Q: How does a nanobody grip a site where exposed hydrophobic side chains lie among lysines and acidic residues? The target is a DUF2147 domain-containing protein from Alphaproteobacteria.

Target: MKPCSLPIAAASLLALCWPAAASAEPYYGLWRNPKDSVRVRTHPCGARLCGTVEWANDKAKADAREGGTENLVGTELFRDFRPGKNDIWRGKVFVPDMNKTFSGTLTVTDGGGTLRARGCLFAGVGCKSQYWTRIDEAAPR

Starting nanobody: QLQLVESGGGLVQAGGSMRLSCAASRNTAYMIVGWHRQAPGKQRELVAKILFNVTLYADSVKGRFTISRDNTKNTVYLQMNSLKVEDTAVYYCAASEGYDTDDYWGQGTQVTVSS

In silico complex, binder last:
């Protein structure tokens, strides 16, 4: 909007008052793990980023039940992630098969197509990464 | 591919102890490795599993069994104390690269607990 009667400072403030970027937007979507046994939707949770299981195959559901998670679909695997240094998001990763939550990181790579989920016992020791692939939602089945 | 070989099974009297070993053909340091058992006519059930230093036990063995690993030997152990006749089963070692992969299974070792 260009109100011609506004002071130059007021017009400048109006032009600058709308930030263009949501810092978490590249991290939102639906992701499958390497074997497509679990699909997780990443979504806002307050000012944080979370990931909730939207679909899982029978094997994944059975493994989760063995670890004490009765209902894998609807379970939050990625919990309370916030942006850290170098655009690496930090939070907690729940592993249903072990009934254990680890510290973790999330990073989106490959132009938005890959989500690297890394879980560690502590400070970079005992780490494991999985590379999740974005699912295109334009053509649902 | 991953091969798992169980050893250490056999006959033991109730109240006794036994240690099972699961030797892996390659490094399993980043895998969930564990023990399942199957008694005659029953479904397979989890006994214990380990990922790094995190352990999970079935309620029926908690406090009596201890799972551990020696990464220098690619071997996972199950120390079984205070054995009961109900612990009689074939014990299988299993390994998984994560909840997104199929399990690898050993051939099993028989444990028989006599009264």
């Amino acid at each position: 909007m260009k109100p011609c009667s506004l002071p130059i400072a007021a017009a400048s403030l109006l032009a600058l008052c709308w930030p263009a970027a949501a810092s978490a937007e590249p991290y939102y979507g639906l992701w499958r793990n390497p074997k497509d046994s679990v699909r997780v939707r990443t979504h806002p949770c307050g000012a944080r980023l979370c990931g909730t299981v939207e679909w899982a195959n029978d094997k994944a559901k059975a493994d989760a039940r063995e670890g004490g998670t009765e209902n894998l679909v609807g379970t939050e695997l990625f919990r309370d992630f916030r942006p850290g240094k170098n655009d690496i998001w930090r939070g907690k990763v729940f592993v249903p098969d072990m009934n254990k939550t680890f510290s973790g990181t999330l990073t989106v790579t490959d132009g938005g197509g890959t989500l690297r989920a890394r879980g560690c016992l502590f400070a970079g020791v005992g780490c494991k990464s999985q590379y999740w692939t974005r699912i295109d939602e334009a053509a649902p089945r | 591919q991953l091969q798992l070989v169980e050893s250490g099974g056999g006959l033991v009297q109730a109240g006794g102890s036994m240690r099972l070993s699961c030797a892996a053909s390659r490094n399993t340091a980043y895998m969930i490795v564990g023990w399942h058992r199957q008694a005659p006519g029953k479904q397979r059930e989890l006994v214990a599993k380990i990922l790094f230093n995190v352990t999970l036990y079935a309620d029926s063995v908690k406090g009596r069994f201890t799972i551990s690993r020696d990464n220098t030997k690619n071997t996972v152990y199950l120390q079984m104390n205070s054995l009961k006749v109900e612990d009689t089963a074939v014990y299988y070692c299993a390994a998984s690269e994560g909840y997104d992969t199929d399990d690898y299974w050993g051939q099993g070792t028989q444990v028989t607990v006599s009264s």

A: It has to cover the greasy patches while accommodating the charges. All structures and binding outcomes here are computed, not measured. Numbering is sequential along each chain, without an antibody scheme.

Q: Binder Y30, in CDR1, grazes target K128. Could Y30->D tighten the hold?

A: Yes, the predicted hold is far tighter, making this mutant the current lead. D30 also only grazes K128, and binder E97 loses its backbone hydrogen bond there. Charge attraction may help, but the contacts don't explain the gain.

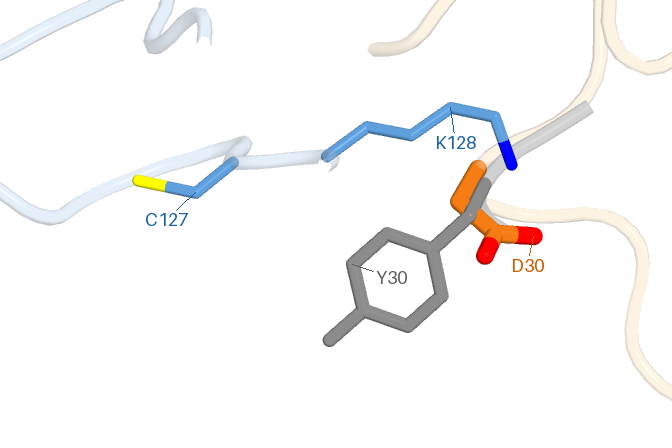
Y30->D beside target C127 and K128, with the old side chain gray, the new one orange and target residues blue. These views use one predicted model apiece and draw its polar contacts as dashes; only those that persist from model to model count as bonds in the text.

Q: In CDR3, D102 forms a salt bridge with target K35. What follows from D102->L?

A: Predicted binding is essentially unchanged, so the current lead stays. Leucine skims target K59 and D63, while a new hydrogen bond from binder D100 to target N33 may offset the lost bridge.

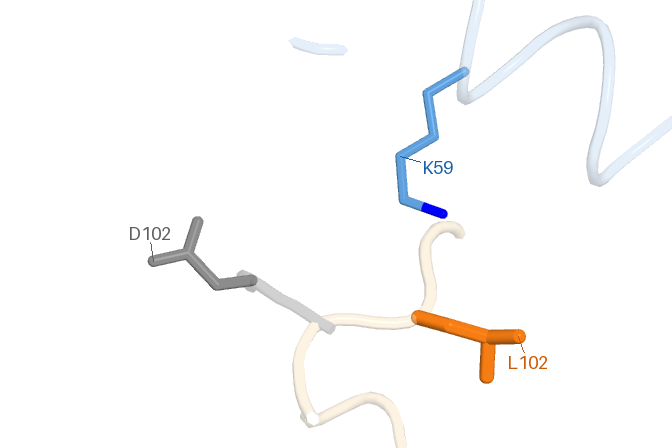
D102->L near target K59, with the old binder laid onto the new pose.

Q: Binder D100 rests against target N33, P34 and K35. Does D100->R improve on the current lead?

A: No, modelled binding is on a par, and the edit is dropped. Arginine contacts K35, bringing like charges together. Perhaps neither side chain suits this spot.

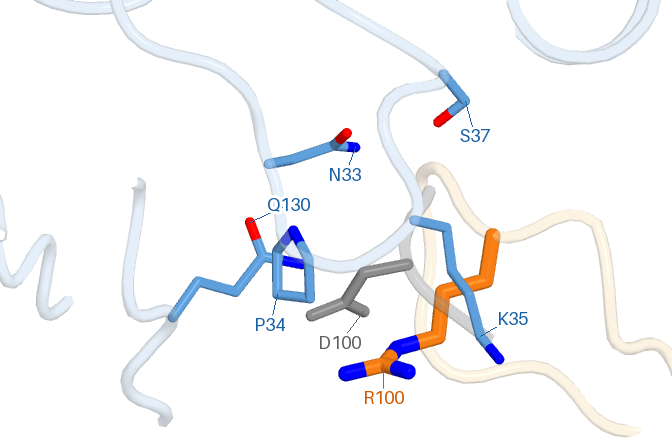
D100->R among target N33, P34, K35, S37 and Q130.

Q: CDR3's E97 makes a salt bridge with target K128. Does E97->G disrupt association?

A: No, predicted association improves, and this becomes the current lead. Glycine only brushes target K128 and Q130, and binder Y99 leaves target P96. Glutamate may have fitted awkwardly despite its charge.

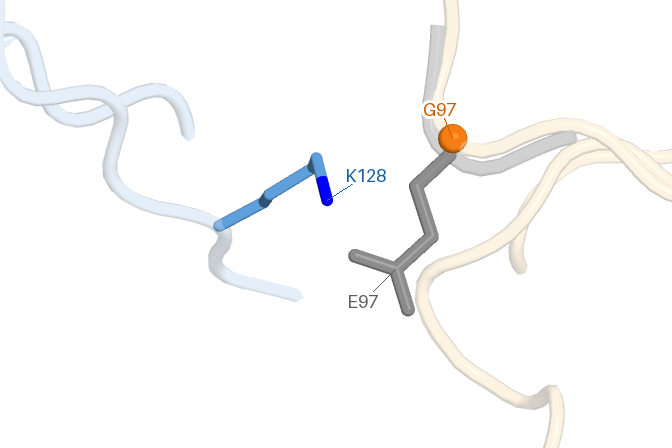
E97->G beside target K128.

Q: L56, in CDR2, lies against target M98. What would you expect from L56->N?

A: Probably weaker binding, so leucine stays. Asparagine hydrogen-bonds to the M98 backbone, apparently a poor exchange for hydrophobic packing.

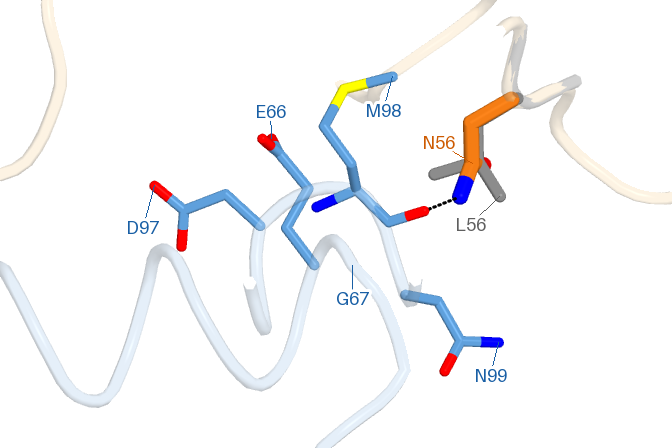
L56->N near target G67, D97 and M98.

Q: Besides that leucine, binder Y99 contacts target S37, V38 and A60, and binder D103 pairs with target K59 near D63. Could L56->W, Y99->H and D103->G together tighten the hold?

A: No, the predicted hold is far looser, and all three are dropped. No reliable pose emerges, and no single edit can be blamed.

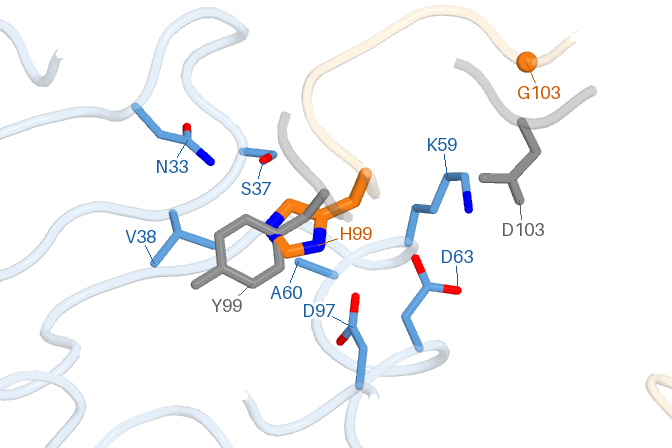
Y99->H and D103->G near target S37, V38, K59, A60 and D63.

Q: CDR2's F52 sits against target L121, G126 and C127. What consequence does F52->Y have?

A: Computed binding weakens, so phenylalanine stays. Tyrosine keeps only G126, suggesting that its hydroxyl fits this largely nonpolar patch poorly.

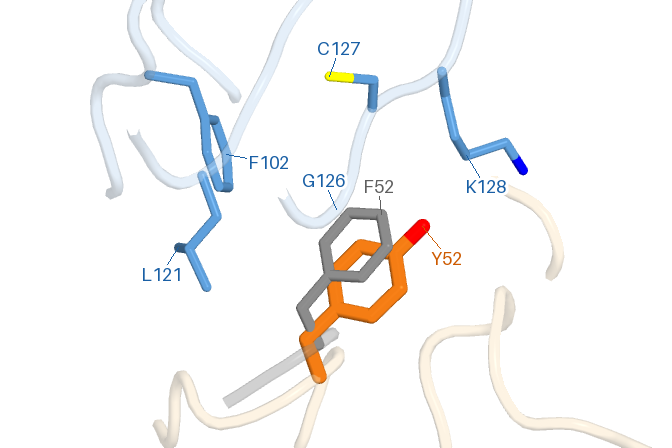
F52->Y beside target L121, G126 and C127.

Q: Binder D103 bridges to target K59, close to the like-charged D63. Does D103->Y bind better than the current lead?

A: No, predicted binding declines sharply, and the edit is discarded. Tyrosine leans on K59 without a salt bridge; binder Y99 gains target L77, while binder D100 loses target P34. Added bulk, lost charge or both could be responsible.

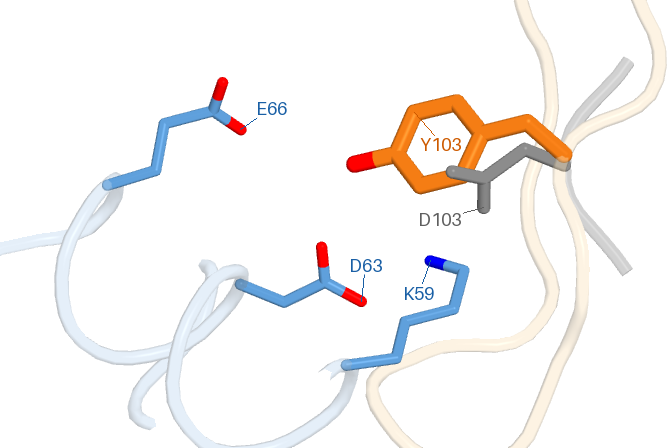
D103->Y near target K59, D63 and E66.

Q: Binder D100 now touches target P34 and Q130. Does D100->G disrupt association?

A: No, modelled association is promoted, giving a new current lead. Glycine itself makes only glancing contacts, but binder D30, I32 and Y99 gain packing against target K128, D97 and L77 respectively, though Y99 loses target V38. Removing the side chain may let the loop settle closer.

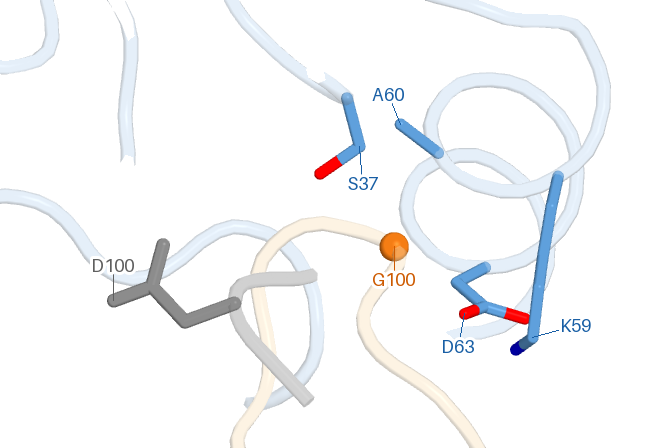
D100->G near target S37, K59, A60 and D63, with the old binder laid onto the new pose.

Q: Binder G97 hydrogen-bonds through its backbone to target K128, binder T101 contacts target K35 and K59, and D103 retains its bridge. What should G97->D, T101->E and D103->A do together?

A: Probably strengthen binding, and this mutant becomes the current lead. Binder D97 forms a salt bridge with K128 and a backbone hydrogen bond to target Q130. E101 adds hydrogen bonds to target N33 and the K35 backbone, while A103 has no steady partner. Binder Y99 and D102 gain packing against target W132 and K35 respectively. These gains plausibly outweigh the lost bridge, but no edit can be credited alone.

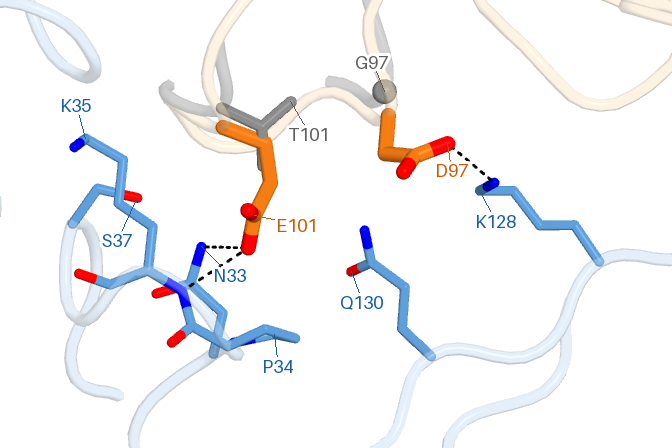
T101->E and G97->D with target N33, K35, K128 and Q130.

Q: CDR1's I32 touches target D97 and M98. Could I32->V tighten the hold?

A: No, the predicted hold stays similar, and isoleucine remains. Valine keeps only M98, so the other contact seems dispensable.

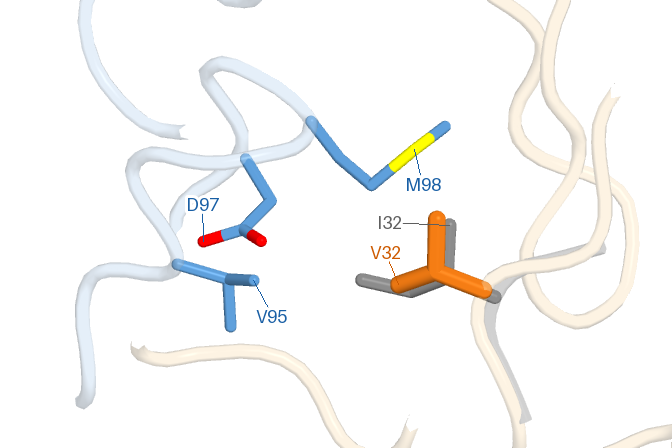
I32->V beside target V95, D97 and M98.

Q: CDR2's N53 scarcely reaches target L121. What effect does N53->F have?

A: Essentially none on computed binding, so it isn't kept. Phenylalanine covers target L121 and F122, but binder V54 loses target F102, possibly cancelling the benefit.

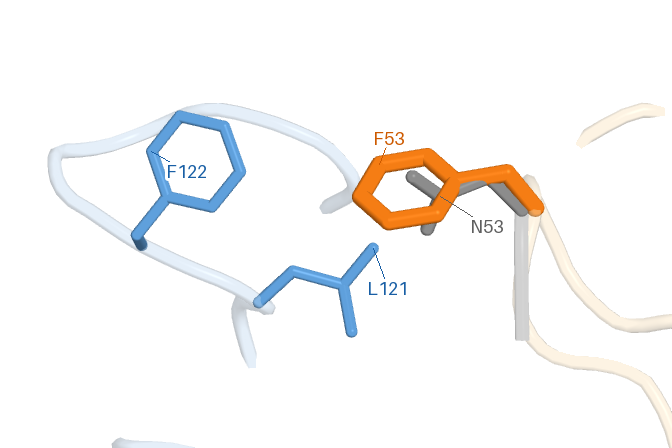
N53->F beside target L121 and F122.

Q: Binder G100 makes a backbone hydrogen bond to target S37. Does G100->D improve on the current lead?

A: No, predicted binding falls steeply, so glycine stays. Aspartate meets target K35 instead. Binder H36 and Y99 lose hydrogen bonds to target E66 and N33 respectively, suggesting that a side chain here unsettles the wider interface.

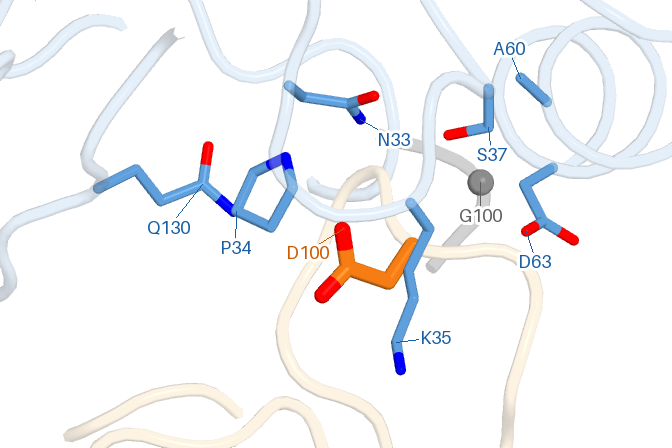
G100->D among target N33, P34, K35 and S37.

Q: Binder E101 engages target N33, P34, K35 and K59. Does E101->S, combined with N53->T and G100->D at those previous two positions, disrupt association?

A: Yes, severely in the prediction, and the current lead stands. T53 still grazes target L121, D100 meets K35, and S101 only skims target N57 and K59. G100->D is very damaging alone, so the others' effects are unclear.

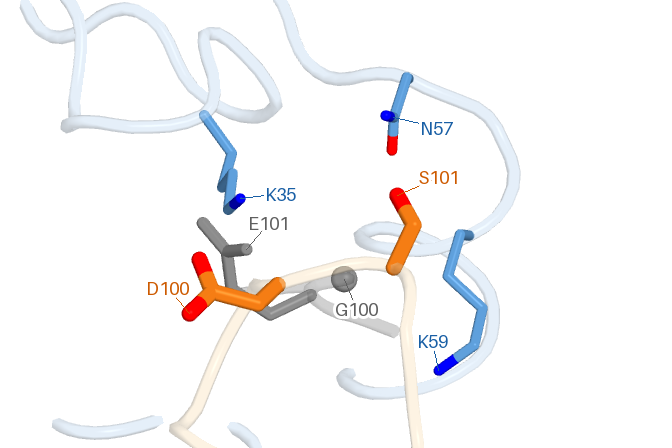
E101->S and G100->D near target K35, N57 and K59, with the old binder laid onto the new pose.

Q: Binder Y99 nestles among target L77, V95, P96, Q130 and W132, hydrogen-bonding to the F94 backbone. What would you expect from Y99->F?

A: Probably no change in binding, and tyrosine stays. Phenylalanine loses the F94 bond and Q130 contact but keeps the rest, so the ring and backbone seem to matter more than the hydroxyl.

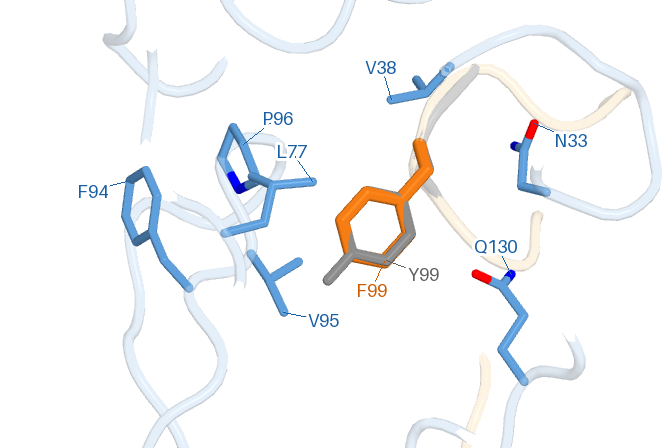
Y99->F among target L77, F94, V95, P96 and Q130.

Q: Could N53->S, at the binder's faint contact with target L121, tighten the hold?

A: No, the modelled hold is similar, and asparagine remains. Serine grazes L121 too, consistent with a tolerant edge position.

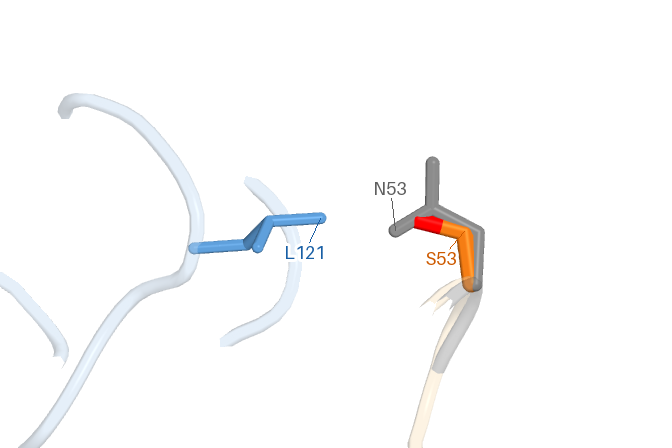
N53->S beside target L121.

Q: Binder D30 contacts target K128, binder G98 brushes target D97 and Q130, and binder G100 bonds to target S37. What follows from D30->T, G98->V and G100->D?

A: Predicted binding becomes much weaker, so none is kept. T30 touches K128 without its backbone hydrogen bond, V98 engages target V95 and Q130, and D100 again meets target K35. That aspartate alone could explain the decline.

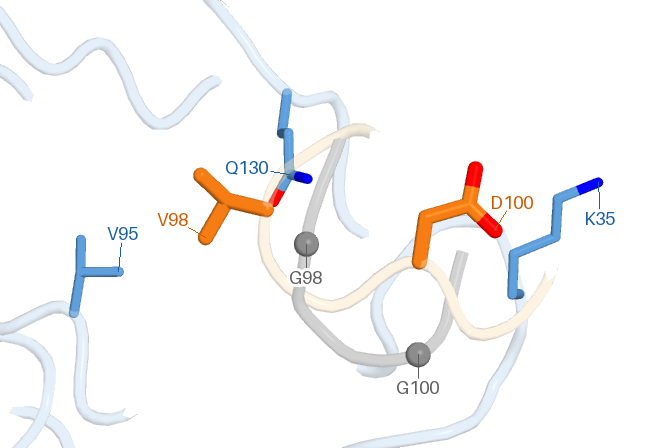
G100->D and G98->V near target K35, V95 and Q130, with the old binder laid onto the new pose.

Q: Which design ranks highest?

A: The mutant carrying Y30->D, E97->D, D100->G, T101->E and D103->A. It has a confidently modelled interface and is predicted to bind far better than the start.

Its sequence: QLQLVESGGGLVQAGGSMRLSCAASRNTADMIVGWHRQAPGKQRELVAKILFNVTLYADSVKGRFTISRDNTKNTVYLQMNSLKVEDTAVYYCAASDGYGEDAYWGQGTQVTVSS

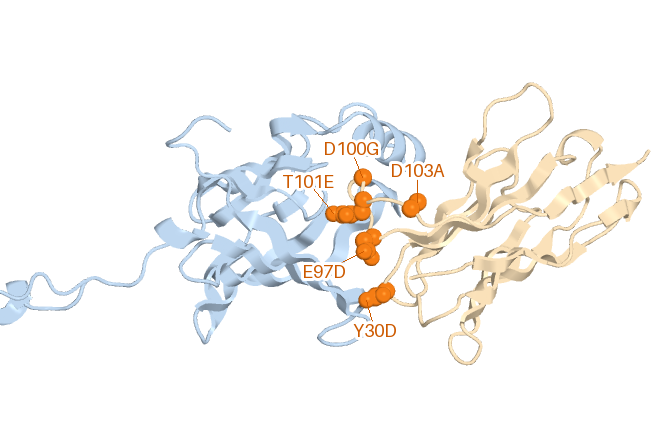
The final complex, with the target pale blue, the binder pale orange and side chains differing from the start as orange spheres.

Q: What does this target want from a binder?

A: The predictions favor hydrophobic contacts flanked by acids. Binder F52 covers the target's L121 patch, binder I32, L51 and L56 surround target M98, and an aromatic ring at binder 99 meets target L77, V95, P96 and W132. Binder H36 and K49 bond to target E66, though neither is varied here.

They also favor aspartate at binder 30, near target K128, and glycine at binder 100. Binder D97 and E101, facing target K128 and K35, are supported only as a set with A103. Charge pairing alone isn't enough, since glycine outranks glutamate at binder 97. The binder edits to avoid are aspartate at 100, asparagine at 56, and tyrosine at 52 or 103.